# A helical minibinder on the sheet of a bacterial thioesterase domain protein

The target was a bacterial thioesterase domain-containing protein: MNALNKKKELEESRKEMTGLQQMLSIIDGGTPPPIARTLGFDLSEVSHGKAVFTGMPGEKHLNPLGTVHGGYAATLLDSALGCAIHTVLEPGERYTTVDLNIKYLRAMLPGMGKITVTAEVVHKGRKIATSEGRLVGEDGKVYATGNTTCVIY

The starting design was a minibinder of 79 residues: MDETNRQVLEYARGILEVMANELADLPLEDLLEIAESLLEMIEFQEERNAGDPGEDPAVMEEAKRIIRRRIAELKELMQ

The two are predicted to dock like this:
């Protein structure tokens, strides 16, 4: 059996799995997506309609003014918001993100410690889903919030 | 509050744009189902915001109006 046939078998097996089963499989033994390795954040928890990411902002994440770049927070929120929606998909469903809306409430500083980004599904219709999320520091304060809308097809 | 109402209208416009562009090649039946699901999402958001200060019924009605127009257009194309 060559590598191409094995890839086909894996893709067909994934079509039988729920979105939550797919996400649990990634956590259990999958390779994190390259963006997570590049920015140094992790998917730490998934459950039906929920995803939790953690990150460690540092010197390599700074903007020219010396605070943590808003794009770091946005990438983590985008990842958590999309992942939360992924967990409610039925087998064979695909989705695409339509928007990503972020509010920055507090400046993030290097050395602030671990952040936790939690997203939850707010609405799951047949073809449209939405989720909301928060980025919280070790101090318990909310640094950013976000929401996204996805089309399921 | 005003921002929430404006955001819902922008969601509706955004999804209608995605349907016309990225998803334009989907079968008409699938596009209709997406549009109907979008209307359901708007109604959910309307219910979630009911009674909030600064809710603007005119913005919510506009969002529903543009979606219903698209539903009617899709149904006509399908005959």
């Amino acid at each position: 059996m060559n590598a191409l046939n094995k890839k086909k078998e894996l893709e067909e097996s994934r079509k039988e799995m729920t979105g939550l089963q797919q996400m649990l499989s990634i956590i259990d033994g999958g390779t994190p997506p390259p963006i997570a390795r590049t920015l140094g954040f992790d998917l730490s928890e998934v459950s039906h309609g929920k995803a939790v990411f953690t990150g460690m902002p540092g010197e390599k994440h700074l903007n020219p003014l010396g605070t943590v770049h808003g794009g770091y927070a946005a990438t983590l929120l985008d990842s958590a918001l999309g992942c939360a929606i992924h967990t409610v998909l039925e087998p064979g469903e695909r989705y695409t993100t339509v928007d990503l809306n972020i509010k920055y409430l507090r400046a993030m500083l290097p050395g602030m410690g671990k952040i936790t980004v939690t997203a939850e599904v707010v609405h799951k219709g047949r073809k449209i889903a939405t989720s909301e999320g928060r980025l919280v520091g070790e101090d318990g304060k909310v640094y950013a919030t976000g929401n996204t809308t996805c089309v399921i097809y | 509050m005003d921002e929430t109402n404006r955001q819902v209208l922008e969601y509706a416009r955004g999804i209608l744009e995605v349907m016309a562009n990225e998803l334009a090649d989907l079968p008409l039946e699938d596009l209709l189902e997406i549009a109907e699901s979008l209307l359901e999402m708007i109604e959910f958001q309307e219910e979630r915001n009911a009674g909030d200060p600064g809710e603007d019924p005119a913005v919510m009605e506009e969002a529903k109006r543009i979606i219903r127009r698209r539903i009617a257009e899709l149904k006509e194309l399908m005959q």

The site lay across several of the target's strands and a loop formed by Gly125, Arg126 and Lys127. Nonpolar side chains such as Val98, Val122, Ile128 and Val151 shared this surface with polar ones, including Asp99, Glu132, Asn147 and Thr149. All structures and binding effects described here were predicted by a model, and experiments might show otherwise.

Each mutant was compared with the baseline, the best design up to that point.

## Side chains along the first two helices

Changing the binder's phenylalanine 44 to lysine was predicted to diminish binding. The mutation replaced an aromatic ring on helix 2 with a flexible, positively charged chain. Neither the starting design nor the mutant could be placed reliably on the target, so no contact could explain the result.

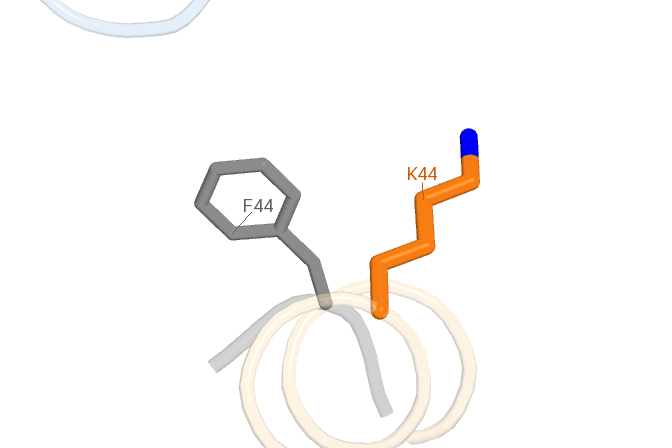
Phenylalanine 44 to lysine, with the old binder laid onto the new pose, the old side chain gray and the new one orange; target residues, blue in close-ups, are too distant to be drawn here. Each close-up shows one of several predicted models, with close polar atoms joined by dashes; the text follows the consensus of the predictions, so the two can differ.

Leucine 23 to valine, in the binder's helix 1, was computed to be unfavorable. Valine is shorter than leucine and generally less suited to a helix, but with the binding geometry unresolved, either explanation remained conjecture.

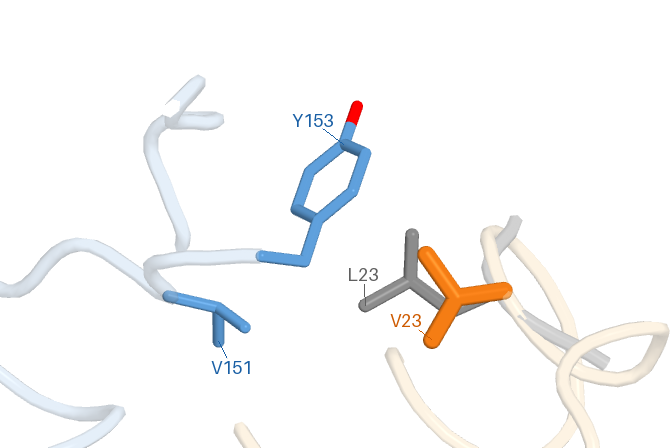
Leucine 23 to valine, with the target's Val151 and Tyr153.

The mutant carrying arginine 48 to isoleucine was expected to be a weaker binder. A long cationic side chain on helix 2 gave way to a branched hydrocarbon. Again there was no dependable arrangement of the two proteins from which to read a cause.

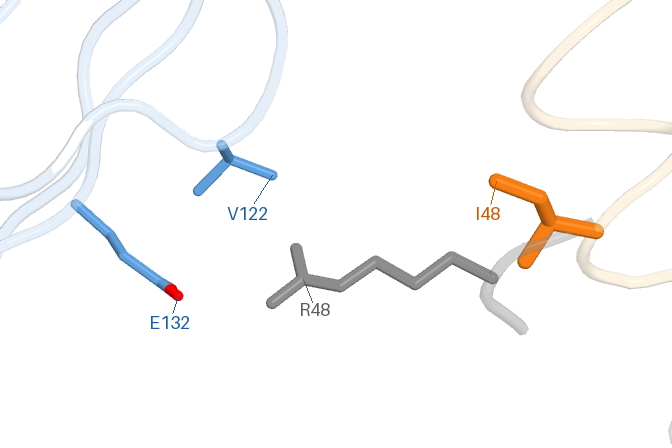
Arginine 48 to isoleucine, with the target's Val122 and Glu132.

Isoleucine 34 to tyrosine, also in helix 2, was inferior by the score. The position of the binder remained uncertain with the larger, aromatic side chain, and the starting design stayed the baseline.

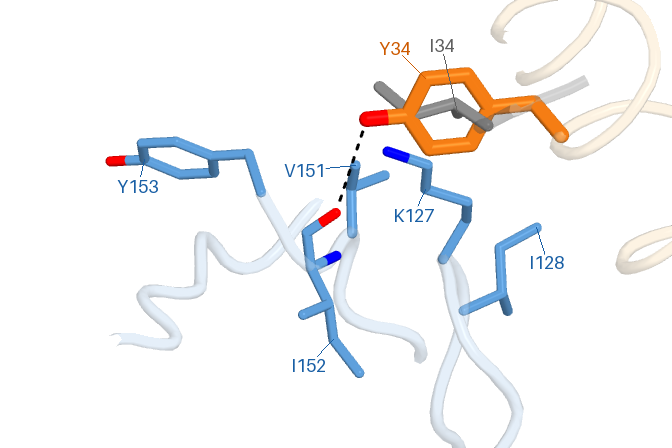
Isoleucine 34 to tyrosine, with the target's Lys127, Ile128, Val151, Ile152 and Tyr153.

Changing tyrosine 11 to threonine, in helix 1, was predicted to boost binding greatly. Where the tyrosine design had lacked a well-defined placement, the mutant settled on the sheet, with its Thr11 hydrogen bonded to the target's Asp99 and resting against Thr149. Threonine offers a hydroxyl and a methyl group close to the backbone, so it plausibly let the helix approach a surface that had no room for a tyrosine ring. This mutant became the baseline.

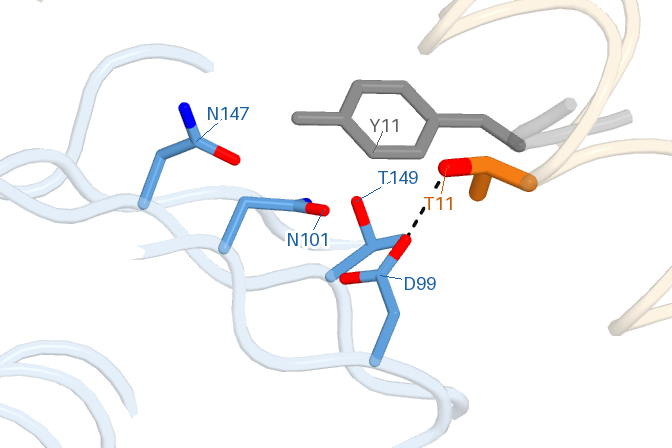
Tyrosine 11 to threonine, with the target's Asp99, Asn101, Asn147 and Thr149.

## Helix 2 against the target's loop and adjoining strands

Serine 37 to aspartate was computed to be unfavorable. The binder's serine had hydrogen bonded to the target's backbone at Arg126, Lys127 and Ile128. Aspartate preserved those bonds, extended the packing to Gly125 and Arg126, and formed a salt bridge with Arg126. Farther along the helix, however, the binder's Met41 lost contact with the target's Thr130, and its Phe44 came away from Val122 and His123. The local gains may have been outweighed by this lost packing.

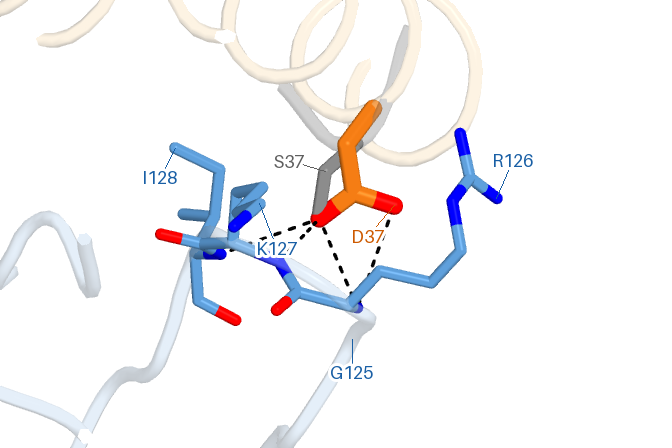
Serine 37 to aspartate, with the target's Gly125, Arg126, Lys127 and Ile128.

A weaker binder was expected from phenylalanine 44 to leucine. The ring had lain against the target's Val122 and His123, whereas leucine only grazed His123. The salt bridge from the binder's Arg48 to the target's Glu132 also disappeared, along with some packing by the binder's Ser37 and Met41. Since lysine had also fared worse here, the position appeared to need the reach and broad face of a ring, which hydrophobicity alone did not supply.

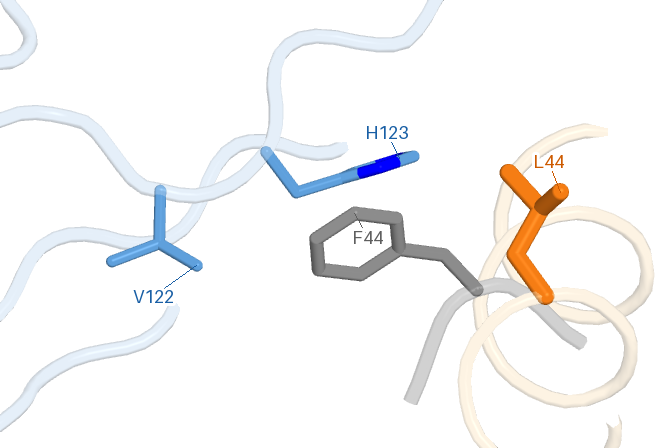
Phenylalanine 44 to leucine, with the target's Val122 and His123.

Methionine 41 to tryptophan left predicted binding about the same. Both side chains met the target's His123 and Ile128. The indole also reached Thr149 and made a hydrogen bond to Thr130, against which methionine had simply packed. Meanwhile the binder's Ser37 and Leu38 stopped packing against Ile128, suggesting that the larger residue gained contact at its neighbors' expense. Methionine was retained.

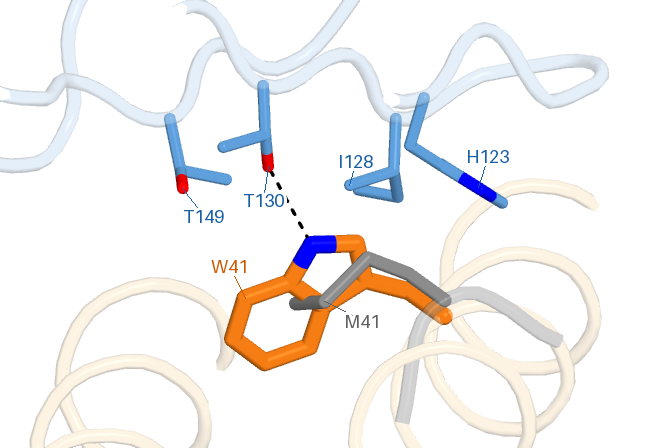
Methionine 41 to tryptophan, with the target's His123, Ile128, Thr130 and Thr149.

## Charged residues at the rim

Aspartate 2 to lysine and aspartate 30 to glutamate, made together, were predicted to boost binding. Asp2, in the binder's amino-terminal loop, had sat near the like charge of the target's Glu132. Lysine removed that pairing while making only glancing contact with Glu132 and Asn147. On helix 2, Asp30 had had no lasting partner, but the longer Glu30 formed a salt bridge with the target's Lys127.

The binder's Met1 also gained contact with the target's Lys103 and a backbone hydrogen bond to Asn147, and its Glu3 bonded to Thr149, although its Glu40 lost a salt bridge to Arg126. Relief of repulsion and better reach were both reasonable explanations, and neither mutation was tested alone. Both entered the baseline.

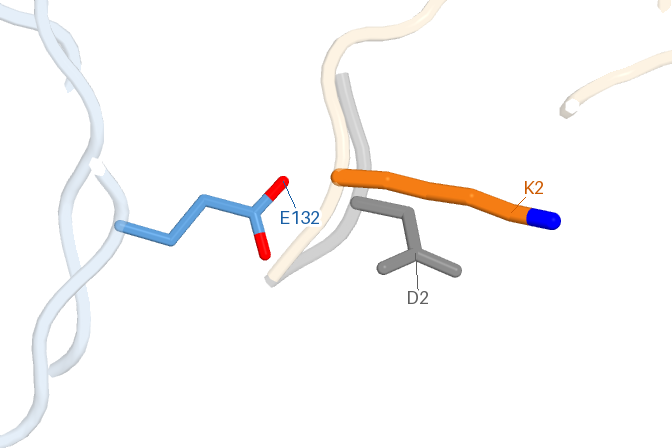
Aspartate 2 to lysine, with the target's Glu132.

## The surface around the target's Ile128

Isoleucine 15 to leucine, in helix 1, was inferior by the score. Either isomer packed against the target's Val98 and Val151, so the immediate contacts did not explain the difference. Elsewhere, the binder's Gln7 gained a hydrogen bond to the target's Asn147, while the target's Arg126 lost its salt bridge with the binder's Glu33 and its backbone bond with Ser37. The altered branching may have shifted how the helices sat.

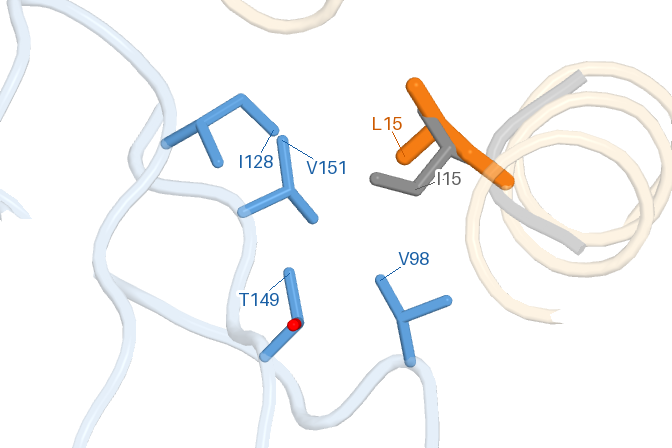
Isoleucine 15 to leucine, with the target's Val98, Ile128, Thr149 and Val151.

With leucine 38 changed to alanine, the design was expected to be a stronger binder. This helix 2 leucine had pressed against the target's Ile128, which alanine scarcely reached. Helix 1, however, gained packing: Thr11 against the target's Asp99, Ile15 against Ile128, and Val18 against Val98. The binder's Met1 lost its contact with the target's Lys103. A small, helix-favoring residue at position 38 probably left room for the neighboring helix to lie closer to the sheet. The mutation was carried forward.

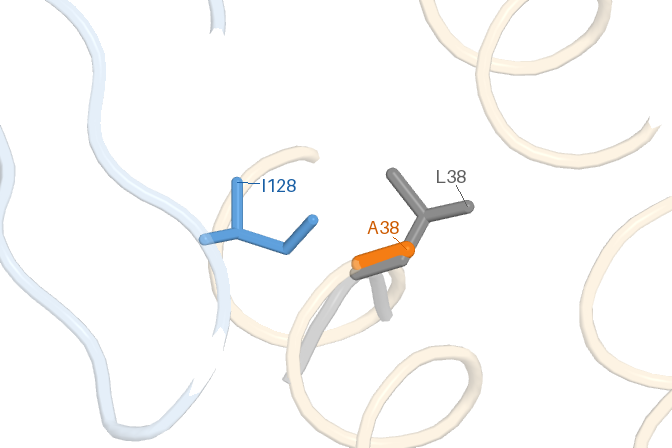
Leucine 38 to alanine, with the target's Ile128.

Serine 37 to aspartate, made on this new baseline, was computed to be roughly neutral. The binder's serine now bonded to the target's backbone at Lys127 and Ile128, and aspartate added a backbone bond to Arg126 and contact with Gly125. This time there was neither a salt bridge to Arg126 nor a loss of packing elsewhere. The earlier penalty thus seemed to depend on the surrounding sequence, but aspartate offered no advantage in either setting, and serine stayed.

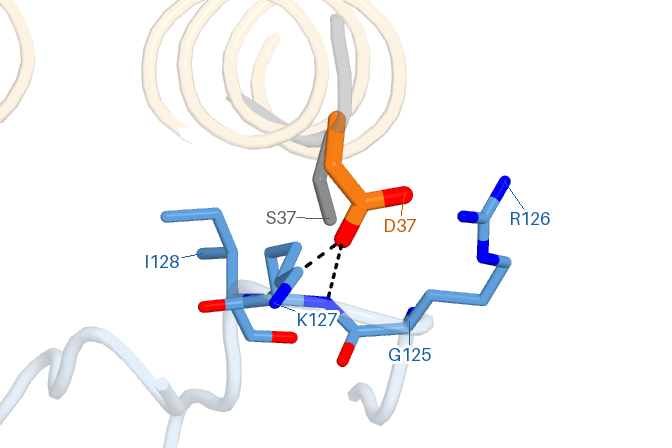
Serine 37 to aspartate, beside Gly125, Arg126, Lys127 and Ile128 of the target.

The combination of isoleucine 15 to methionine and methionine 41 to histidine was predicted to diminish binding. The binder's Met15 still met the target's Val98 and Ile128, and its His41 kept contact with His123 and Ile128 while adding a hydrogen bond to Thr130. The binder's Glu40 regained its salt bridge with Arg126. The losses lay near the amino terminus, where Met1, Glu3 and Gln7 ceased to pack against the target's Thr145, Asn147 and Asn101, respectively. That loosening may have accounted for the result, though it could not be assigned to either mutation.

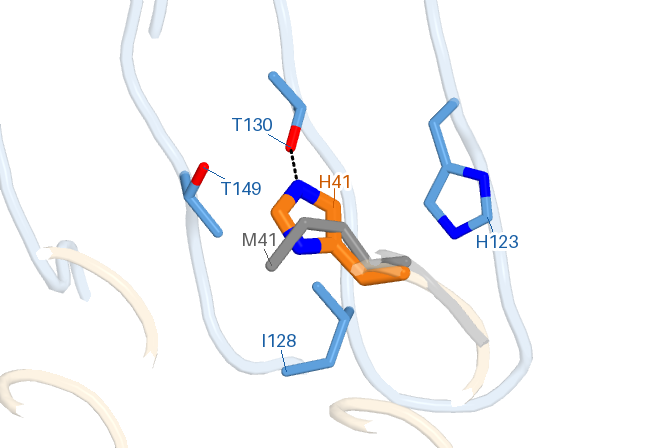
Methionine 41 to histidine, with the target's His123, Ile128, Thr130 and Thr149.

Methionine 41 to tryptophan, now alongside Ala38, was about level with the baseline by the score. As before, the indole kept the target's His123 and Ile128 as partners, reached Thr149 and hydrogen bonded to Thr130. The binder's Met1 gained packing against the target's Asn101, Lys103 and Gly146, while its Gln7 lost packing against Asn101 and its Ser37 against Ile128. Gains and losses again appeared to cancel, and the mutation was not kept.

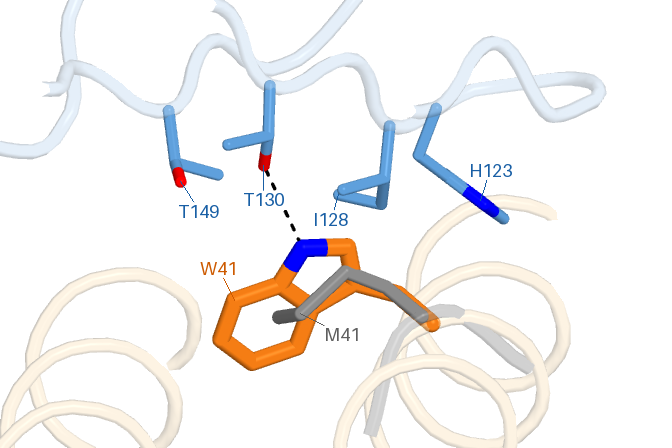
Methionine 41 to tryptophan, beside His123, Ile128, Thr130 and Thr149 of the target.

## Helix 3 and the later turns of helix 1

Valine 59 to isoleucine had no appreciable effect on predicted binding. This position on the binder's helix 3 made no persistent contact with the target in either form, so the extra carbon presumably had nothing to contribute to the interface. The baseline kept valine.

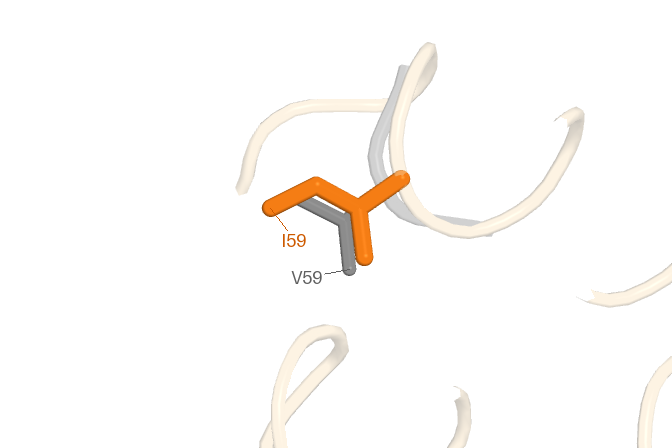
Valine 59 to isoleucine, with no target residue near enough to be drawn.

The mutant with valine 18 changed to histidine was expected to bind about as well as the baseline. Histidine preserved this helix 1 position's packing against the target's Val98 and added a hydrogen bond to the backbone of Thr97. Polar groups give up bonds to water when they pair at an interface, which may be why the addition brought no net benefit. Valine was retained here too.

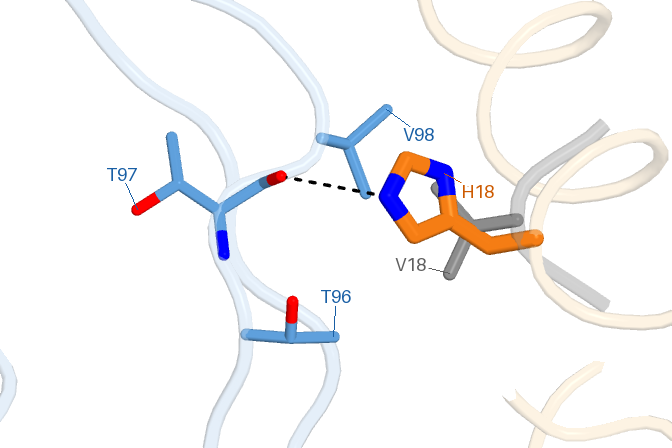
Valine 18 to histidine, with the target's Thr96, Thr97 and Val98.

Glutamate 22 to alanine, one turn farther along, was computed to be neither favorable nor unfavorable. The binder's glutamate had touched the target's Thr96 and hydrogen bonded to it, whereas alanine had no consistent partner. The interaction was probably worth little, or its loss was offset by alanine's preference for helices. The baseline was unchanged.

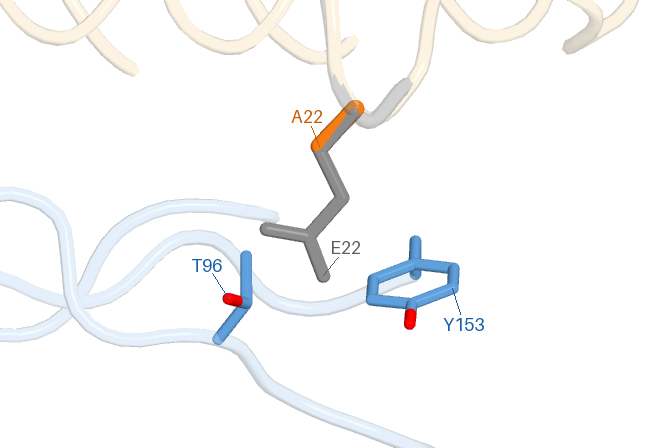
Glutamate 22 to alanine, with the target's Thr96 and Tyr153.

## The interface as a whole

The best design carried tyrosine 11 to threonine, aspartate 2 to lysine, aspartate 30 to glutamate and leucine 38 to alanine. It was expected to be a far stronger binder than the start, and its interface was modelled with confidence.

Its sequence was: MKETNRQVLETARGILEVMANELADLPLEELLEIAESALEMIEFQEERNAGDPGEDPAVMEEAKRIIRRRIAELKELMQ

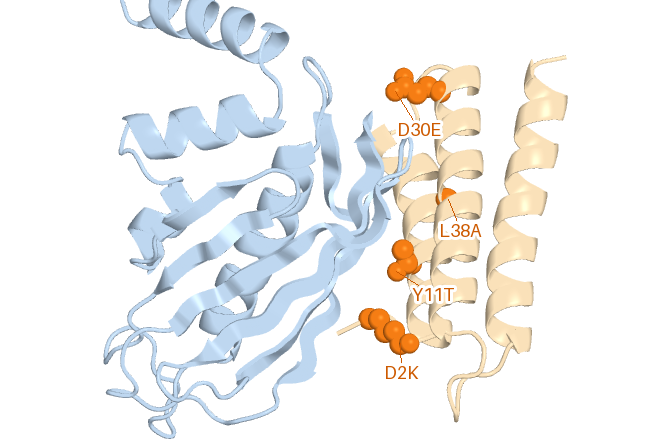
The whole final complex, with the target pale blue, the binder pale orange and the side chains that differ from the start shown as orange spheres.

The predictions favored a binder that laid two helices closely across the target's sheet and loop. On helix 1, they favored a small polar threonine at position 11 beside the target's Asp99 and Thr149, isoleucine at 15 over Val98 and Ile128, and leucine at 23 against Val151 and Tyr153. On helix 2, the preferred design placed isoleucine at 34 against the target's Lys127 and Val151, serine at 37 on the backbone of Lys127 and Ile128, and an aromatic ring at 44 over Val122 and His123. Methionine and tryptophan served about equally at 41. The favored charges complemented the target's, with Arg48 facing its Glu132 and, as a jointly tested pair, Glu30 reaching its Lys127 and lysine replacing the acid at position 2.

The predictions argued against bulk at binder positions 11 and 38, against losing the ring at 44, and against assuming that similar hydrophobic residues were interchangeable at 15. The preferences at 23, 34 and 48 were less secure, having come from designs without a reliable placement. Extra hydrogen bonds from positions 18, 37 and 41 brought no predicted gain, so a close fit of both helices appeared to matter more than added contacts from any one side chain.